User: The target is a DndE family protein from Erysipelotrichales.

Target sequence: MVQRIKISNKATDYLDKMQNKLHLSSKAAILRICISLSLNDSTLLNGTFLYDNNNGFDISLDTLFGDYSVFFEGLIKNHYKKEMTDKEYVEQVIGHIERGIVILYGEFATTNTTHELIKRLVDDYR

Starting nanobody, numbered sequentially: QVQLQESGGGLVQAGGSLRLSCAASGRTDDTFLMGWFRQAPGKEREFVAAVNTSYGRTYNADSVKGRFTISRDNAKNTVSLQMNSLKPEDTAVYYCAALGYNGVSIEDVEYWGQGTQVTVSS

Here is the predicted structure of the unmutated complex.
Amino acid sequence: MVQRIKISNKATDYLDKMQNKLHLSSKAAILRICISLSLNDSTLLNGTFLYDNNNGFDISLDTLFGDYSVFFEGLIKNHYKKEMTDKEYVEQVIGHIERGIVILYGEFATTNTTHELIKRLVDDYR
Amino acid sequence: QVQLQESGGGLVQAGGSLRLSCAASGRTDDTFLMGWFRQAPGKEREFVAAVNTSYGRTYNADSVKGRFTISRDNAKNTVSLQMNSLKPEDTAVYYCAALGYNGVSIEDVEYWGQGTQVTVSS
């Protein structure tokens, strides 16, 4: 069975806006960046990001991660240093997307150019 | 649907400190970022600092890192900017700003305050 996820309407709006402004062809690539930014924060997800009645953008985990599935699974499981059920893993993926979109959109809103954004992300999120 | 009111501007000598506040009212649960921009005479409006309204992550322009600290009062939807080690080049009108969740372009700040003058004399 192919695992699928949905994100919130607010996250979908920000994803669409970022994709359009950055001229990126792949929502999946943007979402992978978002997950990476969220995992760079050592703080575990809180209730704000771990639940909800999500009605927005829908994507399969296979499409989201493509060839990077093992890498992201390893990063997420290592971040929490414990075993996860498949349900818990999916919840963490959604949560890291939701938090990562907030992080990336904040960086996006506070920079003037795509080049400036990329430089800030490289400098601040190694 | 979000109203922003700045306070705390004024005249201060170089090396001094000033604290700006911005109170948000209205549909404040729709805001994503709150923070500050400034505009010096003859220059474009520039980003100073911001804080995420639900997560608390802060963002600072390089020109003010280490001197300015943004903070949020979680009880009052109030954002403050503590400005230390002020320089004459910090002289500007400082605008409170909020970016909302509802249909707002990421290239546009949706909500602006009226601005408060900060003047740093040498």

Expert: All structures here are modelled, so every binding effect is a prediction, not a measurement.

User: The starting nanobody has no reliable pose, so its CDR2 residue Arg57 has no defined contacts. Would you expect p.Arg57Tyr to help it engage the target?

Expert: Yes, it should help greatly, and this becomes the current lead. Tyr57 lies against target Asp41 and Ile103 and hydrogen-bonds to Asp41. A ring with a polar tip probably suits this mixed surface.

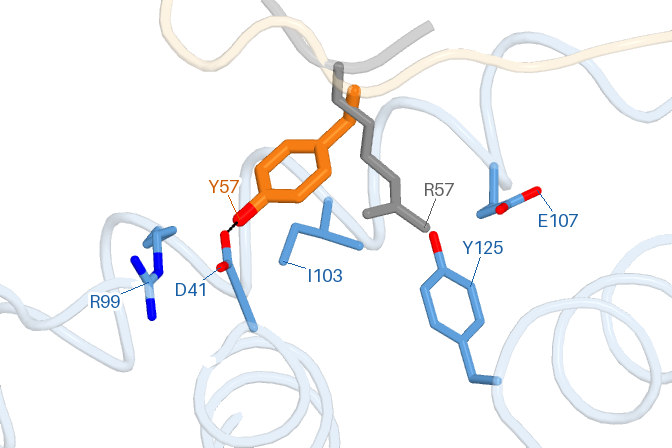
The p.Arg57Tyr site near target Asp41 and Ile103, with the old side chain gray, the new one orange and target residues blue. Only one of the repeated predictions is pictured each time, with dashes for its possible hydrogen bonds; the description keeps to bonds found in a majority of the models.

User: Is binding lost with p.Tyr57Met/p.Tyr59His/p.Val104Ala/p.Ile106Phe? Besides Tyr57, this replaces Tyr59, which hydrogen-bonds to target Ile103's backbone and rests on Gly106, Glu107 and Thr110. In CDR3, Val104 grazes target Lys17 and Ile106 has no steady partner.

Expert: Yes, predicted binding declines sharply. No reliable pose remains, plausibly because two anchoring tyrosines go at once.

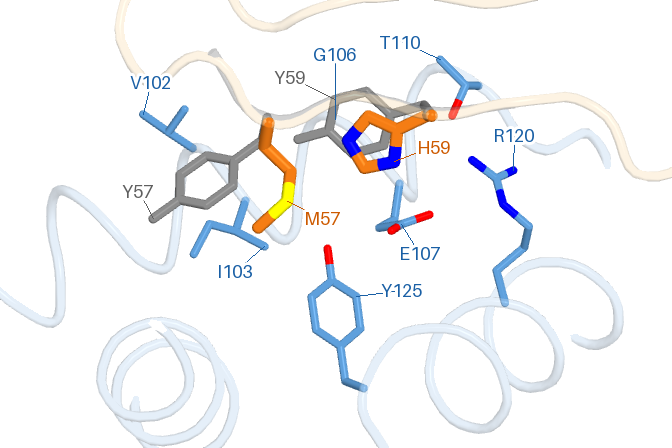
The p.Tyr57Met/p.Tyr59His sites, overlaid on the earlier pose, near target Ile103 and Glu107.

User: Is p.Tyr59Met/p.Ser105Val bad news for binding? Tyr59 sits on the target's helix, while Ser105 in CDR3 makes no lasting contact.

Expert: Yes, very bad news in the prediction. The nanobody finds no convincing position. Methionine lacks tyrosine's ring and hydroxyl, a likely cause, though Val105 may contribute.

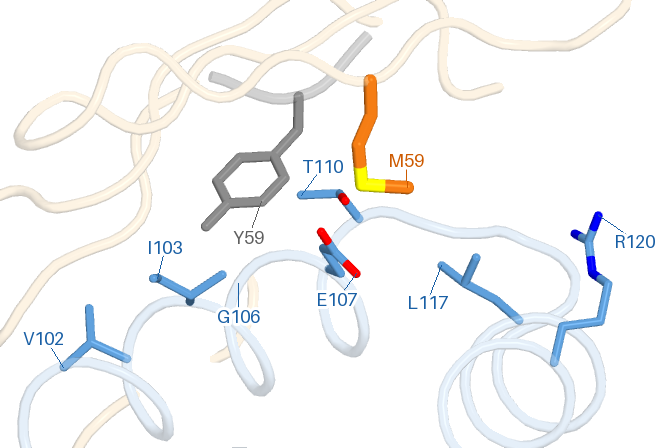
The p.Tyr59Met site near target Ile103, Gly106 and Thr110.

User: Besides Tyr59 and Ile106, the next variant changes Tyr55, which contacts target Arg99 and Val102, and Tyr101, which brushes target Lys10 and Tyr14. True or false: p.Tyr55Arg/p.Tyr59Lys/p.Tyr101Lys/p.Ile106Trp binds less tightly than the current lead.

Expert: True, it is predicted to bind far less tightly. The pose becomes uncertain. Three rings give way to positive charges, two potentially near target Arg99 and Lys10, so both lost packing and repulsion are possible.

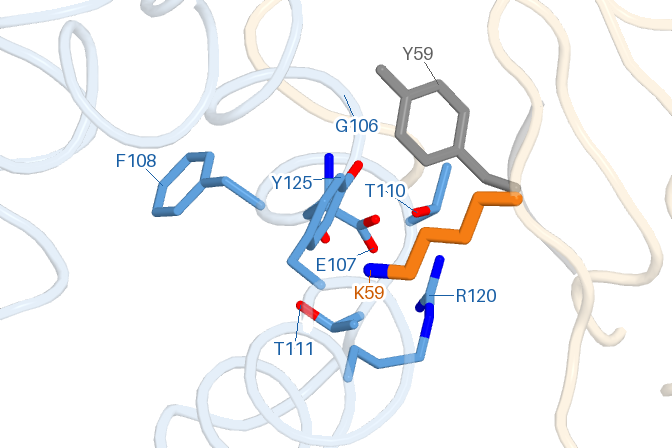
The p.Tyr59Lys site, overlaid on the earlier pose, near target Glu107 and Thr110.

User: In CDR1, Phe32 nestles against target Tyr14, Val102, Tyr105 and Gly106, while Leu33 skims Gly106, Ala109 and Thr110. What does p.Phe32Val/p.Leu33Phe/p.Tyr59His/p.Ser105Ala do to binding?

Expert: It greatly weakens predicted binding. No dependable placement emerges. Valine probably cannot fill Phe32's space, but Tyr59 also changes, so the blame is unclear.

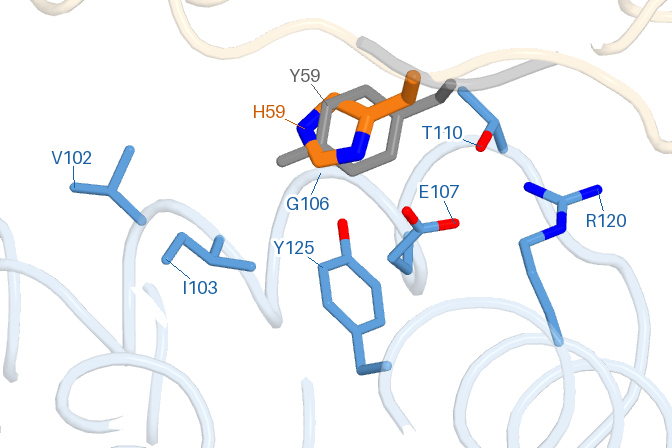
The p.Tyr59His site near target Ile103, Gly106 and Glu107.

User: If the current lead acquires p.Phe32Leu/p.Tyr57Val, replacing the rings against target Tyr14 and Asp41 respectively, which way does binding move?

Expert: Steeply downward, most likely. The model cannot settle on a pose even with Tyr59 intact, suggesting that smaller hydrophobic groups cannot replace both rings.

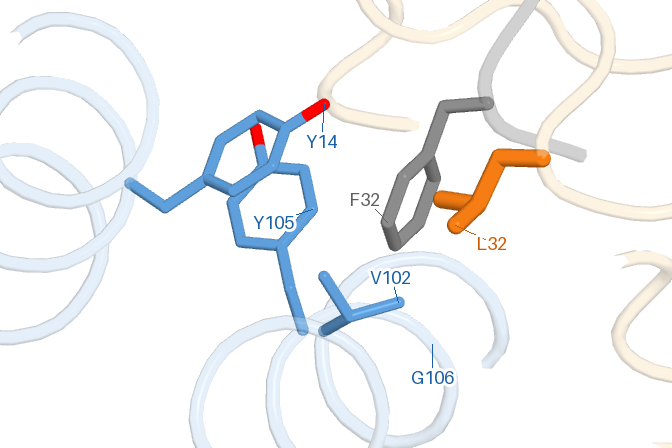
The p.Phe32Leu site near target Tyr14, Val102 and Tyr105.

User: Would you expect p.Val104Glu/p.Ile106Tyr to help? Val104 only just reaches target Lys17, and Ile106 holds nothing steadily.

Expert: No, it should hinder engagement severely. There is no trustworthy pose. The sparse earlier contacts don't explain this; perhaps the CDR3 loop changes shape.

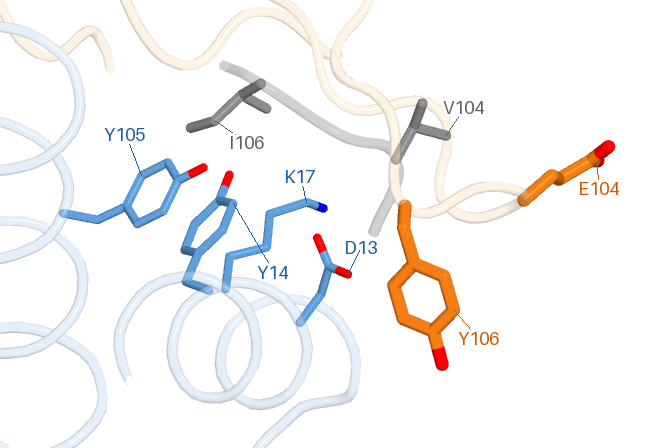
The p.Val104Glu/p.Ile106Tyr sites, overlaid on the earlier pose, near target Lys17 and Tyr105.

User: Is binding lost with p.Tyr101Glu/p.Asn102Asp/p.Glu107Ala/p.Glu110Asp? In CDR3, Tyr101 brushes target Lys10 and Tyr14, Asn102 hydrogen-bonds to Lys10, and the two glutamates have no steady partners.

Expert: No, a large gain is predicted, making this the current lead. Asp102 forms a salt bridge with target Lys10 and a backbone hydrogen bond to Lys17, while Glu101 lightly touches both lysines and Tyr14. Ala107 and Asp110 make no steady contact.

Matching the lysines' charge plausibly outweighs some costs: Asp102 lies near target Asp13, framework Asp62 approaches target Asp123, and Tyr59 leaves target Thr110. No single mutation can take the credit.

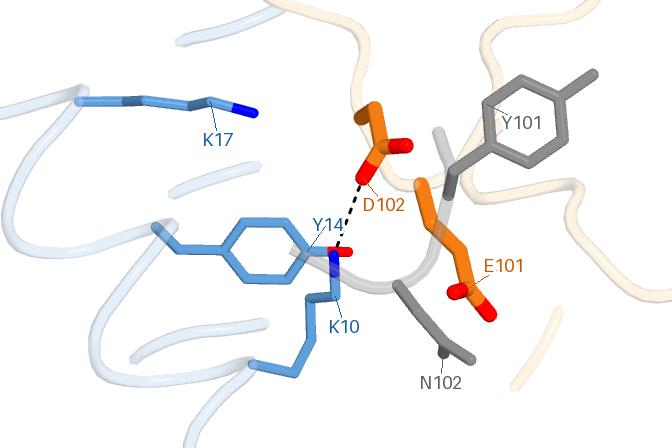
The p.Tyr101Glu/p.Asn102Asp sites near target Lys10, Tyr14 and Lys17.

User: Neither Thr53 in CDR2 nor Val109 in CDR3 steadily touches the target. Is p.Thr53Val/p.Val109Ala bad news?

Expert: No, it's good news: predicted binding improves, and this is now the current lead. Neither new residue makes steady contact, so the effect may come through loop shape. Tyr59 regains target Thr110, while Tyr57 loses its hydrogen bond to target Asp41, which therefore seems dispensable.

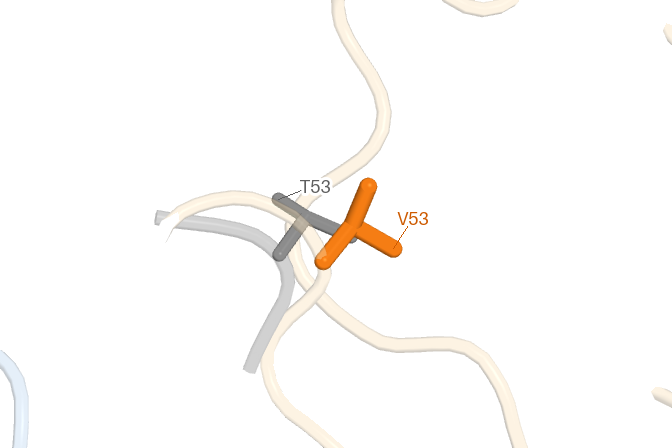
The p.Thr53Val site, with no target residue close enough to draw.

User: Tyr57 now rests on target Arg99, Val102 and Ile103, and Glu101 has a backbone hydrogen bond to target Tyr14. Leu33 skims the target's helix, and Ser105 grazes target Lys21 and Ala109. True or false: p.Leu33Val/p.Tyr57Arg/p.Glu101Leu/p.Ser105Thr binds less tightly than the current lead.

Expert: True, the prediction is weaker binding. The pose shifts, with Arg57 forming salt bridges to target Glu107 and Asp124 and a hydrogen bond to Tyr125. Thr105 meets target Phe108 and Ala109, and Leu101's backbone bonds to target Lys17. However, Tyr55 loses its packing on target Phe49 and Val102, and framework Phe47 leaves target Thr110. The new contacts apparently don't repay these losses.

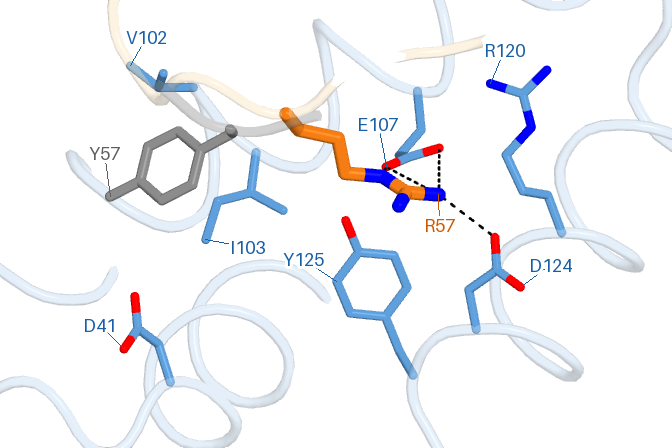
The p.Tyr57Arg site near target Glu107, Asp124 and Tyr125.

User: What does p.Leu33Tyr/p.Tyr57Leu do to binding? Leu33 lies lightly on target Gly106, Ala109 and Thr110, and Tyr57 covers target Val102 and Ile103.

Expert: It is expected to weaken binding drastically. No credible pose survives. Tyr33 may crowd the helix, or Leu57 may cover too little of it.

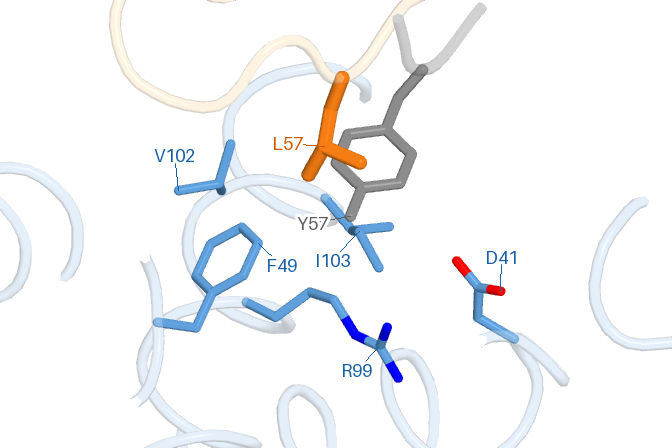
The p.Tyr57Leu site near target Arg99, Val102 and Ile103.

User: Suppose the current lead acquires p.Leu33Thr/p.Tyr55Arg/p.Asp102Tyr/p.Gly103Arg. Beyond Leu33's light contacts, Tyr55 touches target Phe49 and Val102, Asp102 pairs with target Lys10, and Gly103's backbone bonds to target Tyr105. Which way does binding move?

Expert: Far downward, most likely. The placement is no longer reliable. The salt-bridging acid is gone, and arginine may fit poorly where glycine lets the backbone approach closely.

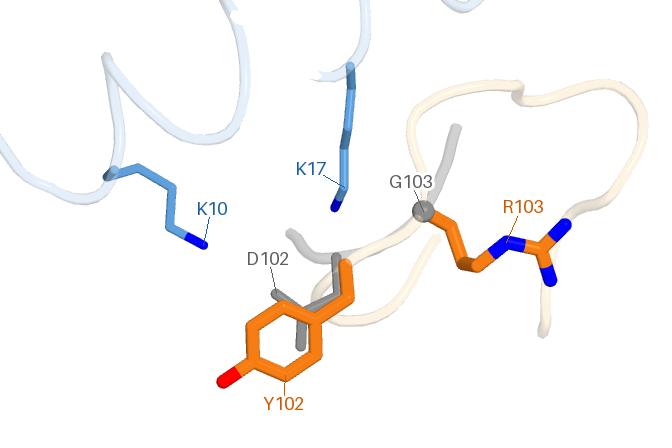
The p.Asp102Tyr/p.Gly103Arg sites, overlaid on the earlier pose, near target Lys10 and Lys17.

User: Would you expect p.Phe32Tyr/p.Leu33Ala/p.Tyr59Gln/p.Ser105Glu to help? Phe32 and Tyr59 flank target Gly106, while Leu33 and Ser105 graze target Ala109.

Expert: No, it should hinder engagement greatly. The model finds no firm pose. Glutamine can hydrogen-bond but probably cannot replace Tyr59's broad face, though the other mutations may matter too.

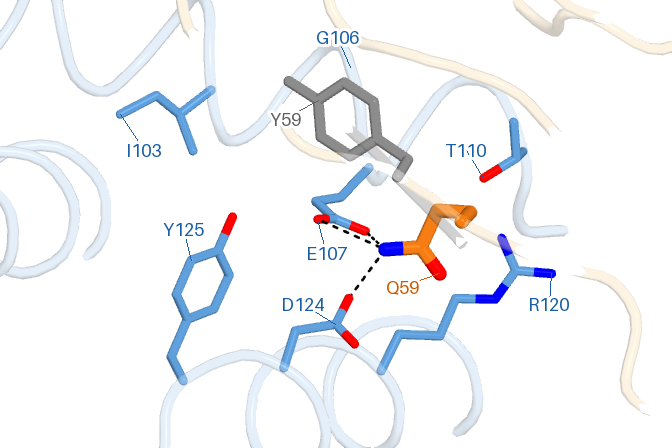
The p.Tyr59Gln site near target Ile103, Gly106 and Glu107.

User: Is binding lost with p.Leu33Met/p.Ala50Phe/p.Tyr55Gln/p.Tyr57Phe? Leu33 and CDR2's Ala50 just reach target Thr110, and both tyrosines contact target Val102.

Expert: Yes, predicted binding falls a long way, although a pose persists. Phe57 keeps the tyrosine's contacts, Met33 settles on target Gly106, and Gln55 keeps target Phe49 but loses Val102. Framework Asp62 and Lys65 lose their salt bridges to target Lys119 and Asp124. Bulky Phe50, still only grazing target Thr110, might push that edge away.

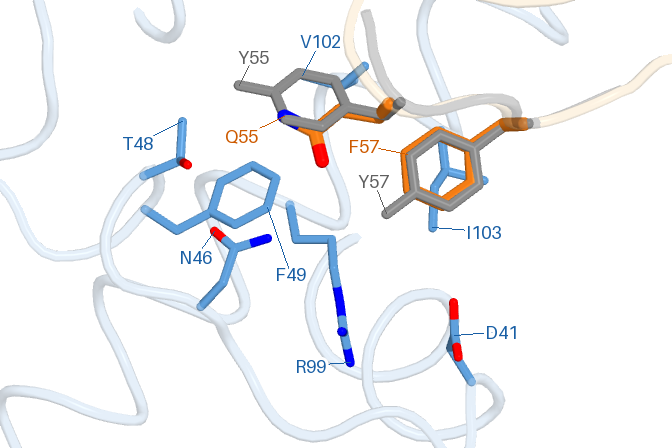
The p.Tyr55Gln/p.Tyr57Phe sites near target Phe49, Val102 and Ile103.

User: Is p.Tyr59Asp/p.Ile106Thr bad news? Tyr59 lies beside target Glu107, and Ile106 now leans on target Thr110 and shares a backbone hydrogen bond with Ala109.

Expert: Yes, the prediction is much worse. No clear pose remains. Aspartate removes the ring and may repel target Glu107, while threonine offers less hydrophobic surface.

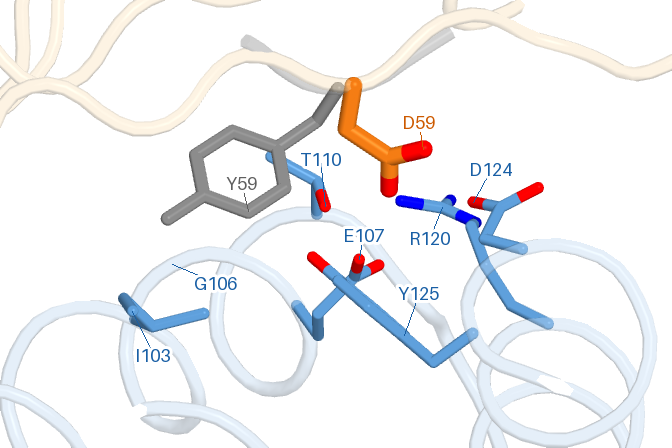
The p.Tyr59Asp site, overlaid on the earlier pose, near target Glu107 and Thr110.

User: Tyr57 spans target Arg99, Val102 and Ile103, Glu101 and Asp102 bond to target Tyr14 and Lys10 respectively, and Val104 now rests on target Phe108. True or false: p.Tyr57Ile/p.Glu101Tyr/p.Asp102Asn/p.Val104Thr binds less tightly than the current lead.

Expert: True, it is predicted to bind less tightly. Ile57 reaches only target Ile103, Asn102 lacks the salt bridge, and Thr104 merely brushes target Phe108 and its neighbours. Tyr101 adds packing on target Lys10 and Tyr14, apparently too little to compensate.

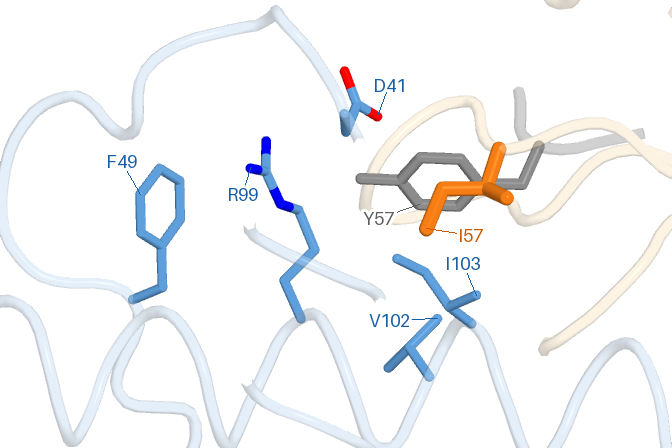
The p.Tyr57Ile site near target Arg99, Val102 and Ile103.

User: Which design is best overall?

Expert: The one carrying p.Thr53Val/p.Arg57Tyr/p.Tyr101Glu/p.Asn102Asp/p.Glu107Ala/p.Val109Ala/p.Glu110Asp. It has a confidently modelled interface and far better predicted binding than the start.

Final sequence: QVQLQESGGGLVQAGGSLRLSCAASGRTDDTFLMGWFRQAPGKEREFVAAVNVSYGYTYNADSVKGRFTISRDNAKNTVSLQMNSLKPEDTAVYYCAALGEDGVSIADADYWGQGTQVTVSS

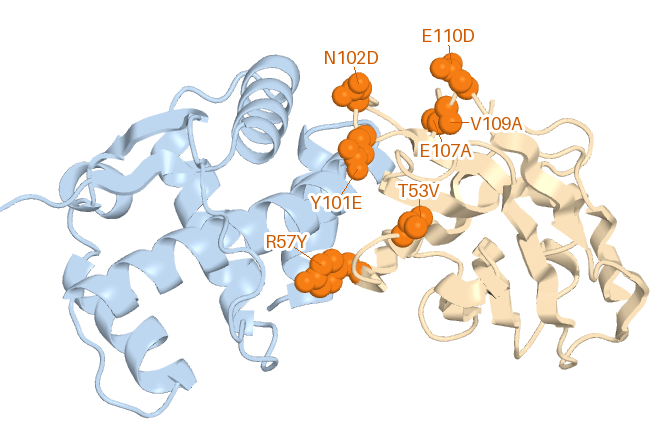
The final complex, with the target pale blue, the binder pale orange and the changed side chains as orange spheres.

User: What does this target want from a binder?

Expert: The predictions favor aromatic rings at binder positions 32, 55, 57 and 59, covering the target's helical face from Arg99 to Thr110, plus Tyr14 and Phe49. Tyrosine at 57 is the only mutation tested alone. Every variant replacing Tyr59 loses its pose, though each carries other mutations.

In CDR3, they favor acids at 101 and 102 near target Lys10 and Lys17, glycine at 103, and hydrophobic Val104 and Ile106 against target Phe108 and Thr110. Framework Phe47 adds packing, and Asp62 and Lys65 pair with target Lys119 and Asp124. Away from the interface, Val53 and Ala109 help as a pair.

The predictions argue against trading the rings for aliphatic or charged side chains and, more tentatively, against large groups at binder positions 33, 50, 103 and 106.